# An antibody Fv against a Medicago PLATZ protein

The target was a putative PLATZ-family transcription repressor from Medicago truncatula, possibly one domain of the full protein. Its site combined helices, loops and short stretches of strand. All structures and binding effects described here were computed, and none was measured.

Target sequence: MMCVPWLVNLLAITSFFATCEAHPNKSRNERNKFCLDCNENPLCESCIESRHKDHLVIQIRRSSYNEVVKTTEIYKHVDLLGIQTYVINSSSVVYLNKRAHAQSKRFDLEKIGHSRDSFCKRCDIYLMDSTYFCSLACKVNLWSQSHFFLYNISMILGLDFVQKNFT

Starting Fv: VH: QVQLVQSGAEVKKPGASVKVSCKASGYTITDRPLGWFRQAPGQGLEWIGDIYLSLRVRNYNEIFKGKATMTADTSTNTAYMELSSLRSEDTAVYYCSRTLPYNIPDYWGQGTLVTVSS VL: DIQMTQRPDSLSASVGDRVTMSCKSSQSLYLKSKNENLLTWYQQKPGQPPKLLIYWASTRASGVPDRFSGSGSGTDFTFTISSLQPEDIATYYCQNSRRLPITFGQGTKVEIK

The predicted pose of the binder on its target:
């Protein structure tokens, strides 16, 4: 199975935003940081300052009931090509996982003449732009299930590096 | 086949501005970060910054903030880099490059010589 | 900023010789989560742009002859040409790919005797 271990771990984490047990009395002690150098459980700001000062760290942010990361923080570490971006609080972000309450009524959208290119190739959630995936997880999961599909997208879009780095 | 073709050499007076173009073919410039670099005569390479339009990213080396401005025109598949307030030490060959994840410039333009002299 | 130092500044060798050069970084280029050293090597011939040869310290780019190789880890890296060819006359640069700003070594110039 071809995978990027830190990305797979990041996408599987369900414990973001819990209070840090090592810093229970600090302000801003929620665990909203992920260290790419260590690939460990989520960390709070004080954990980063104490043991991860010079490490590559990204911040996970909650948007409604979903987890996002700013594109400016992650684009150097993962190929975001084909992933739908969103603007939240004046920042460009991507979702880690499929949005929990997003509508995927493809049948209803097709009645209004909507293109199938406007839906996530993995989970069928509507996409506002002409992109292919709603989230990092959908791009990773489709790659794991269909190397041929990702290869054809890479050939169309010139993404030879994506296949090498994504897996 | 990926190709980056840059505008021709320029000669400028101190205090002027210059705008270098980089036209891509074989890929769409919105699909990858495009980096800008310079190399003064007989010297090594220096990173100016990169632009990744589809992700709304413009990332400048701190020493070029306020000096360099990166833009692009998606309809012509062309990126631009403008340097303002030129000084003689800005004399260099300027390169554009497509950049892969983990900071790997893989395809480079042919370079644009900018000469700043009184 | 990560400083990159190459040695020697220049070297001269005969066709067929094994050529080595070093690159040292002021900080580790190792990324544990990927288990790779994020160090890149380029060849630059006079009047030409740099050409990507090696990335992640030891991975050859597509179309690069197998006489070119890279090794090392952490802060110490080596680039090797196993059998120098006349077309290998160039300056070779290492690049920090680990952290911004992107930084380059000063180069090693390779000449034929």
């Amino acid at each position: 199975m071809m995978c990027v271990p830190w990305l797979v771990n990041l996408l599987a984490i369900t414990s973001f935003f819990a209070t840090c047990e090592a810093h229970p009395n600090k302000s801003r002690n929620e665990r909203n940081k992920f260290c790419l150098d260590c690939n460990e459980n989520p960390l709070c700001e004080s954990c980063i300052e104490s043991r991860h000062k010079d490490h590559l760290v990204i911040q996970i942010r909650r948007s409604s009931y979903n987890e996002v990361v700013k594109t400016t923080e992650i684009y150097k570490h993962v190929d975001l090509l084909g992933i739908q971006t969103y603007v939240i609080n004046s920042s460009s972000v991507v979702y880690l996982n499929k949005r929990a309450h997003a509508q995927s009524k493809r049948f209803d959208l097709e009645k209004i003449g909507h293109s199938r290119d406007s839906f996530c190739k993995r989970c069928d959630i509507y996409l506002m732009d002409s992109t292919y995936f709603c989230s990092l997880a959908c791009k990773v999961n489709l790659w794991s299930q269909s190397h041929f599909f990702l290869y054809n997208i890479s050939m169309i879009l010139g993404l030879d590096f994506v296949q090498k780095n994504f897996t | 086949q990926v190709q980056l073709v840059q505008s021709g050499a320029e000669v400028k007076k101190p205090g002027a501005s210059v705008k270098v173009s980089c036209k891509a073919s074989g890929y769409t410039i919105t699909d990858r970060p495009l980096g800008w670099f310079r190399q003064a005569p007989g010297q090594g390479l220096e990173w100016i910054g990169d632009i990744y339009l589809s992700l709304r990213v413009r990332n400048y080396n701190e020493i070029f903030k306020g000096k360099a401005t990166m833009t692009a025109d998606t309809s012509t598949n062309t990126a631009y880099m403008e340097l303002s307030s030129l000084r003689s030490e800005d004399t260099a060959v300027y390169y554009c490059s497509r950049t892969l994840p983990y900071n790997i410039p893989d395809y480079w333009g042919q370079g644009t010589l900018v000469t700043v002299s009184s | 900023d990560i400083q990159m130092t190459q040695r020697p500044d220049s070297l001269s060798a005969s066709v067929g010789d094994r050529v080595t050069m070093s690159c040292k970084s002021s900080q580790s280029l190792y990324l544990k989560s990927k288990n790779e050293n994020l160090l890149t090597w380029y060849q630059q011939k006079p009047g030409q742009p740099p050409k990507l040869l090696i990335y992640w310290a030891s991975t050859r780019a597509s179309g690069v002859p197998d006489r070119f190789s890279g090794s090392g880890s952490g802060t110490d890296f080596t680039f090797t040409i196993s059998s120098l060819q006349p077309e290998d006359i160039a300056t070779y640069y290492c690049q920090n790919s680990r952290r911004l700003p992107i930084t380059f070594g000063q180069g090693t110039k390779v000449e034929i005797k």

Numbering runs sequentially along each chain. Binder residues are labelled heavy or light, and all others belong to the target. Initially, the heavy chain covered the helical residues T71, T72, Y75 and K76 and the loop at D79 to L81, while the light chain reached the loops around D37 and L56. Each round modified the best design so far, called the template.

## Round 1: light L100->D

For light L100->D, the predicted binding call was a large improvement over the starting template. The CDR-L3 leucine had only packed against K76. Aspartate kept that contact and added a salt bridge, probably benefiting from the positive charge that leucine could not complement. The variant became the template.

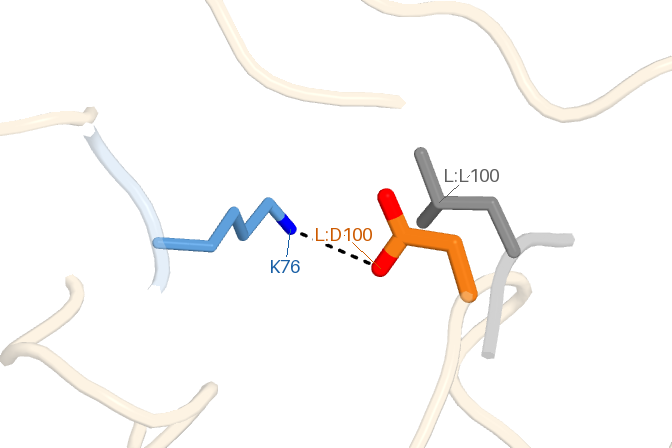
Light L100->D beside target K76, with the old side chain gray, the new one orange and the target residue blue. Here and below, any dashes link polar atoms that lie close in one sampled model; the text follows the consensus of the predictions, so the two can differ.

## Round 2: heavy S54->D

The heavy S54->D change decreased predicted affinity. In CDR-H2, serine had grazed T85, and aspartate grazed T85 and S92 without finding a charged partner. Partly shielding an unpaired carboxylate from water may have been costly. Light E36 and light W56 gained contacts with K164, but the change was discarded.

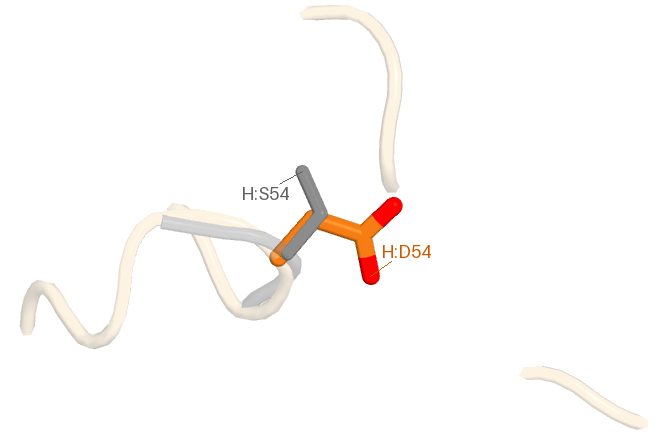
Heavy S54->D, with no target residue close enough to be drawn.

## Round 3: light L31->H, K32->R, Y55->M and R98->T

Set against the template, the variant carrying light L31->H, K32->R, Y55->M and R98->T was inferior in modelled binding. Light H31 gave up the leucine's packing on D37, and light T98 lost the arginine's salt bridge to it. Light R32 gained packing and a backbone hydrogen bond there, while framework position light 55 made no steady contact either way. Poorer coverage of D37 was a plausible cause, though no single change could be blamed. The set was dropped.

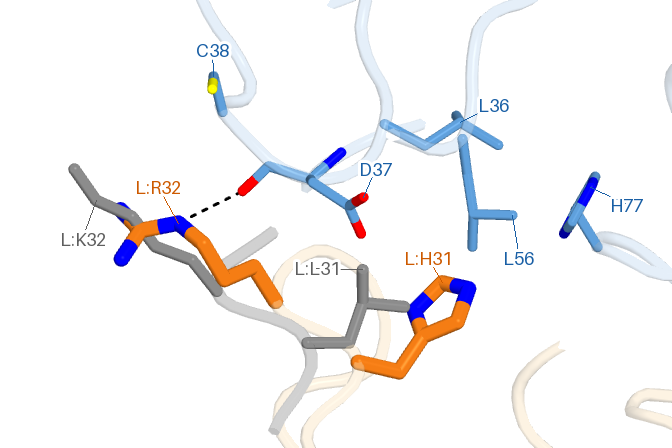
Light K32->R and L31->H with target L36, D37, C38, L56 and H77.

## Round 4: heavy L55->M

With heavy L55->M, computed affinity improved over the template. This CDR-H2 residue kept its backbone hydrogen bonds to T71 and S92 and its packing on T71 and L80, and now also reached T85. The longer, flexible methionine apparently filled the space more completely. The K164 contacts of round 2 reappeared, but having accompanied a loss there, they were a weak explanation. Methionine was carried forward.

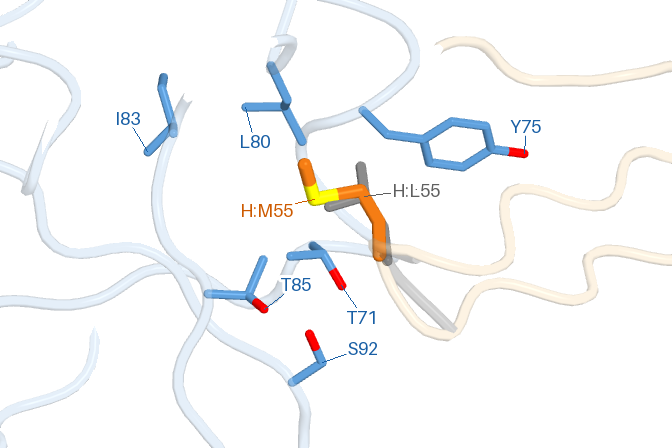
Heavy L55->M among target T71, Y75, L80, I83, T85 and S92.

## Round 5: light T59->Y

After light T59->Y, predicted affinity was about the same. The CDR-L2 threonine had packed against K164 and hydrogen-bonded to it, whereas tyrosine found no steady partner. That contact therefore seemed to contribute little. The template kept threonine.

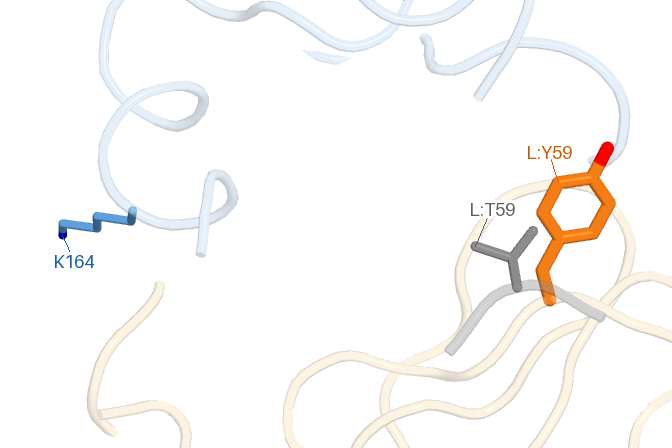
Light T59->Y near target K164.

## Round 6: heavy Y107->R

Heavy Y107->R left the predicted binding call essentially unchanged. Neither side chain at this CDR-H3 position steadily touched the target, so the new charge had no evident partner. The salt bridge from light E36 to K164 disappeared without apparent cost. The change was not adopted.

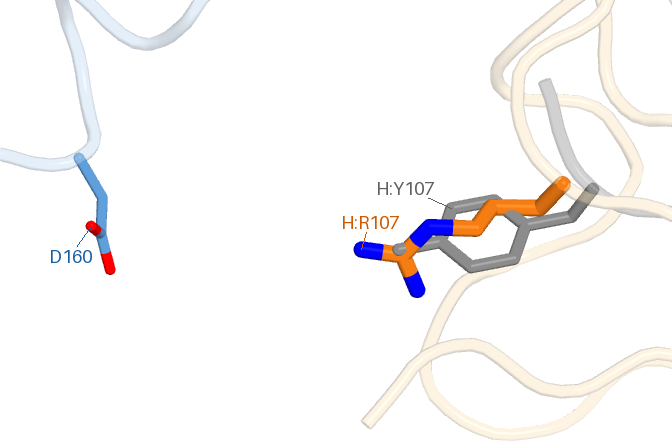
Heavy Y107->R with target D160.

## Round 7: heavy V57->F

The heavy V57->F change sharply decreased modelled affinity. Both residues packed on T71, T72 and Y75, so the contacts alone did not explain the loss. The ring may have been too bulky between CDR-H2 and the helix. Neighbouring heavy R56 left S92 and paired with D129, consistent with local rearrangement. Valine stayed.

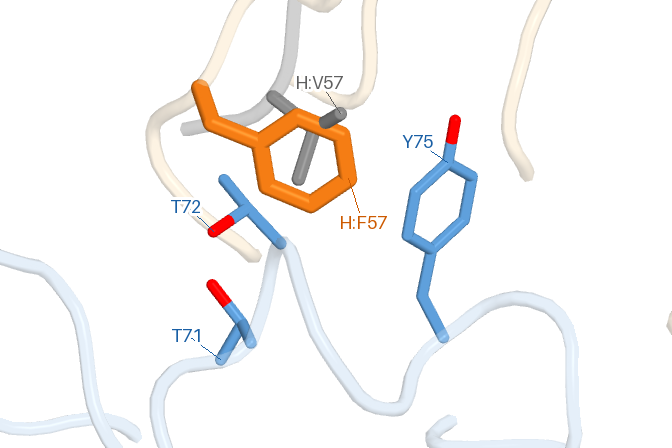
Heavy V57->F against target T71, T72 and Y75.

## Round 8: heavy N103->Y

The heavy N103->Y variant was practically indistinguishable from the template in predicted binding. The CDR-H3 asparagine had hydrogen-bonded to K76 and packed against it; tyrosine only packed. Heavy Y102 also lost its hydrogen bond to the H77 backbone. With acidic partners available to K76, the asparagine's bond may have been dispensable. The template stood.

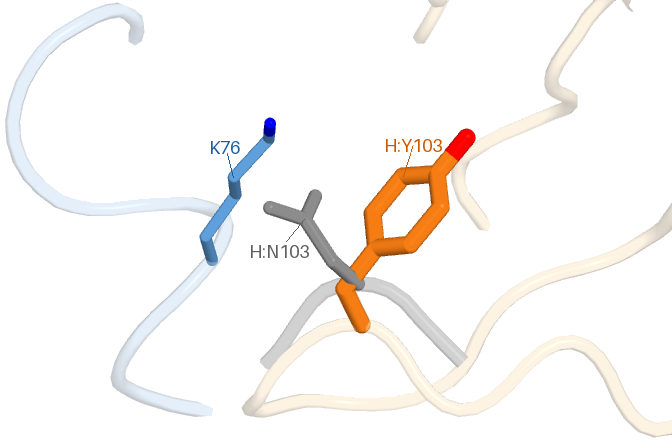
Heavy N103->Y beside target K76.

## Round 9: heavy R32->V

With heavy R32->V, computed affinity was roughly retained. Valine removed the CDR-H1 salt bridge to D79 and made no steady contact itself, while heavy L100 gained packing on F161. Either that compensated, or the ion pair had been worth little, as is common for pairs exposed to water. Arginine was kept.

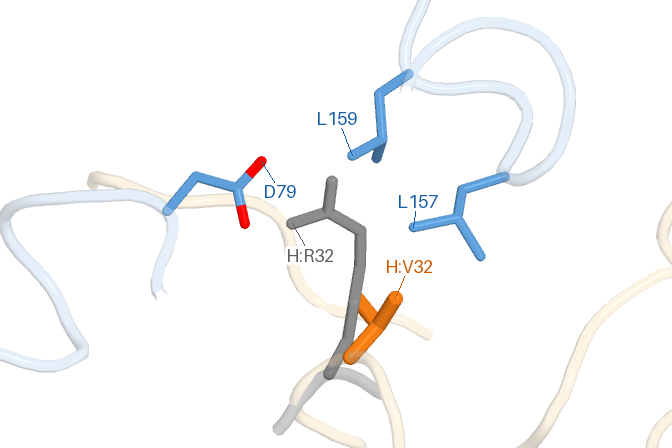
Heavy R32->V with target D79, L157 and L159.

## Round 10: heavy P33->F, R56->N, V57->H and N103->T

After heavy P33->F, R56->N, V57->H and N103->T, predicted affinity was far lower. The complex could not be modelled reliably, so the new contacts were unknown. Heavy P33 and heavy V57 had both rested on Y75, and larger rings at both positions may have crowded it. The changes at heavy 56 and heavy 103 could also have contributed. None was retained.

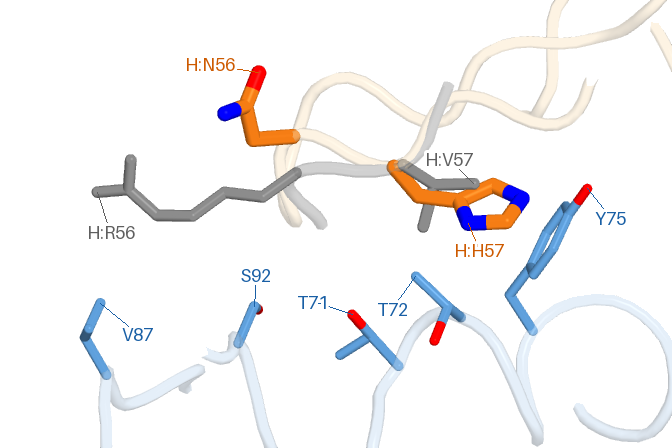
Heavy V57->H and R56->N, laid onto the template's pose, with target T71, T72, Y75, V87 and S92.

## Round 11: heavy V57->I

For heavy V57->I, the predicted binding call was about level with the template. Isoleucine preserved the packing on T71, T72 and Y75. Read alongside phenylalanine, it suggested that the position tolerated a little more aliphatic bulk but not a large ring. Valine remained.

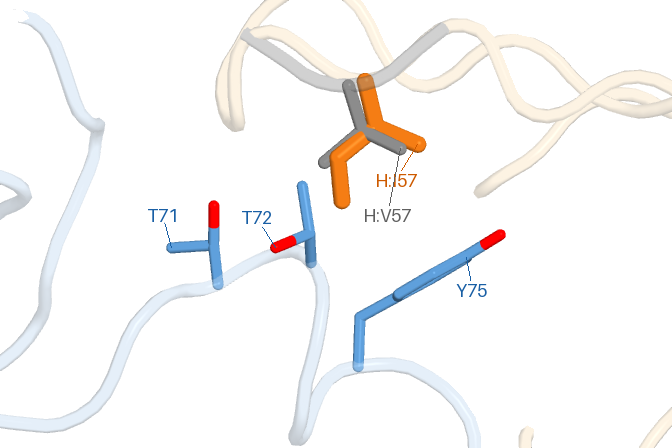
Heavy V57->I against target T71, T72 and Y75.

## Round 12: heavy V57->N and N59->S, light S33->Y and Y55->H

Together, heavy V57->N and N59->S with light S33->Y and Y55->H greatly decreased expected affinity. Heavy N57 hydrogen-bonded to T71 but no longer packed on Y75, although heavy S59 preserved a hydrogen bond to that tyrosine. Light Y33 packed on W6 and L36 but lost the serine's bond to the L36 backbone, and light H55 gave up a marginal contact with V162. The pose shifted as well. Lost nonpolar contact with Y75 was one possible cause among several, and the set was discarded.

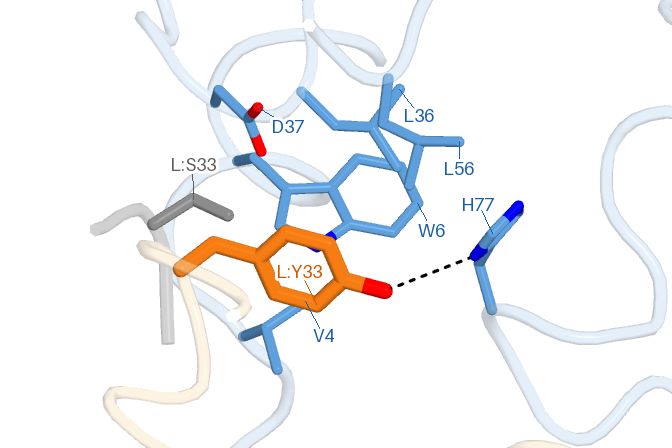
Light S33->Y with target V4, W6, L36, D37, L56 and H77.

## Round 13: heavy D31->L, Y52->I and R56->Y, light T59->F

The variant combining heavy D31->L, Y52->I and R56->Y with light T59->F was far inferior to the template in modelled binding. Heavy L31 still met L81, and heavy I52 still met Y75. Heavy Y56 kept S92 but lost V87, and light F59 lost K164. These modest differences did not explain so large a drop, though isoleucine may have covered Y75 less well than an aromatic ring. The template was unchanged.

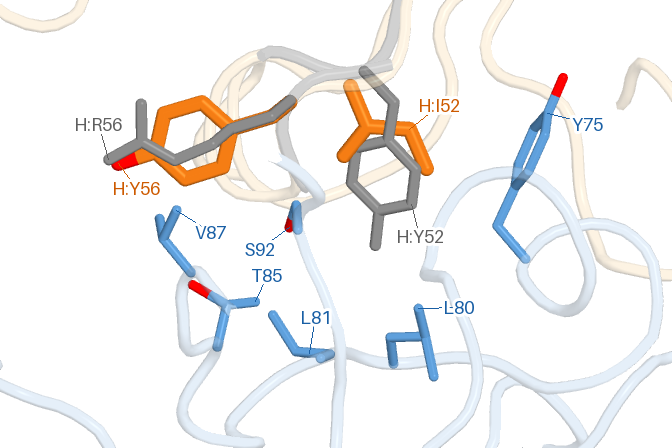
Heavy R56->Y and Y52->I with target Y75, L80, L81, T85, V87 and S92.

## Round 14: heavy R56->T

With heavy R56->T, predicted affinity stayed near that of the template. Arginine had lain against the strand residues V87 and S92, whereas the shorter threonine only brushed T72 and S92. That packing thus appeared dispensable, and its loss alone was unlikely to explain earlier declines. Arginine stayed.

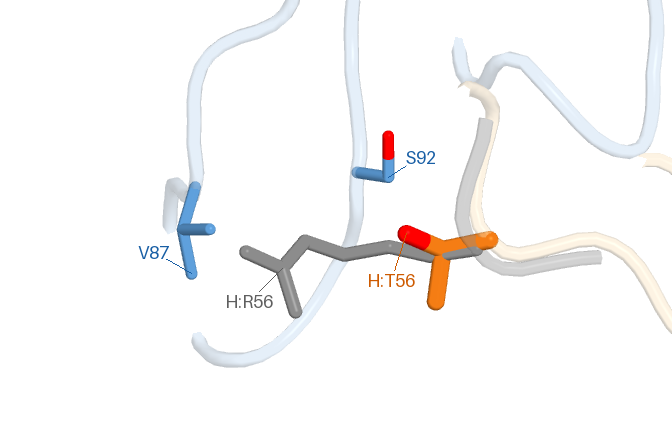
Heavy R56->T near target V87 and S92.

## Round 15: heavy D106->E, light K32->P, A57->D and R98->Y

After heavy D106->E with light K32->P, A57->D and R98->Y, predicted affinity was higher. Light Y98 traded the salt bridge with D37 for hydrogen bonds to D37 and the D54 backbone, while still packing on L56. Light P32 packed on D37, which lysine had scarcely touched. Heavy E106 no longer showed the aspartate's close approach to the like-charged D160, and light 57 stayed out of steady contact. Better loop contacts and reduced repulsion could both have helped, but no change was isolated. All were carried forward.

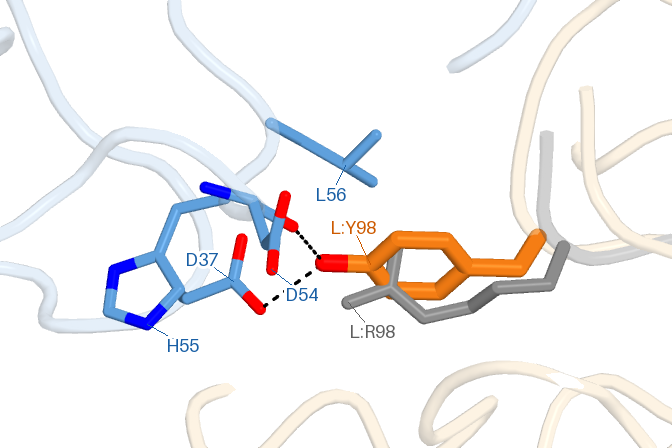
Light R98->Y with target D37, D54, H55 and L56.

## The resulting design

The round 15 variant was the best overall, with a confidently modelled interface and predicted binding far better than at the start. It carried heavy L55->M and D106->E, and light K32->P, A57->D, R98->Y and L100->D.

Final Fv: VH: QVQLVQSGAEVKKPGASVKVSCKASGYTITDRPLGWFRQAPGQGLEWIGDIYLSMRVRNYNEIFKGKATMTADTSTNTAYMELSSLRSEDTAVYYCSRTLPYNIPEYWGQGTLVTVSS VL: DIQMTQRPDSLSASVGDRVTMSCKSSQSLYLPSKNENLLTWYQQKPGQPPKLLIYWDSTRASGVPDRFSGSGSGTDFTFTISSLQPEDIATYYCQNSYRDPITFGQGTKVEIK

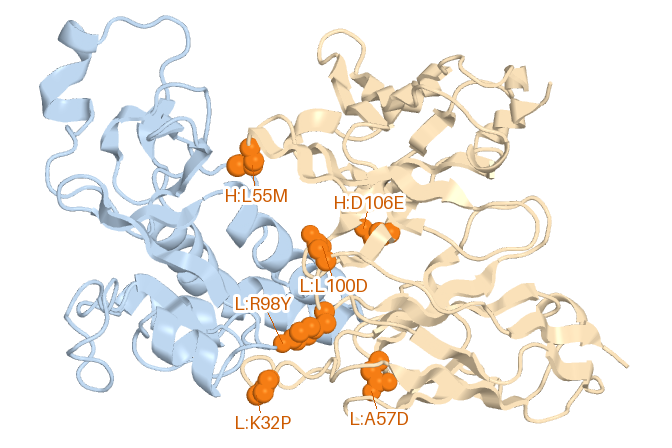
The whole final complex, with the target pale blue, the binder pale orange and side chains differing from the start as orange spheres.

## What this target wanted

The predictions favored a binder centred on Y75 and K76. K76 was best served by an acid at light 100, alongside heavy D50. Y75 was enclosed by heavy P33, Y52, V57 and N59, with valine or isoleucine suiting heavy 57. A flexible hydrophobic methionine at heavy 55 fitted among T71, L80 and T85. The loops at D37 and L56 accepted packing and hydrogen bonds from light L31, P32, S33 and Y98, although that arrangement was supported only as a group.

The predictions disfavored a bulky ring at heavy 57, an unpaired acid at heavy 54, and simultaneous replacement of several residues around Y75. They were largely indifferent to the single changes tried at heavy 32, 56, 103 and 107 and light 59, so a visible contact did not always matter to modelled affinity.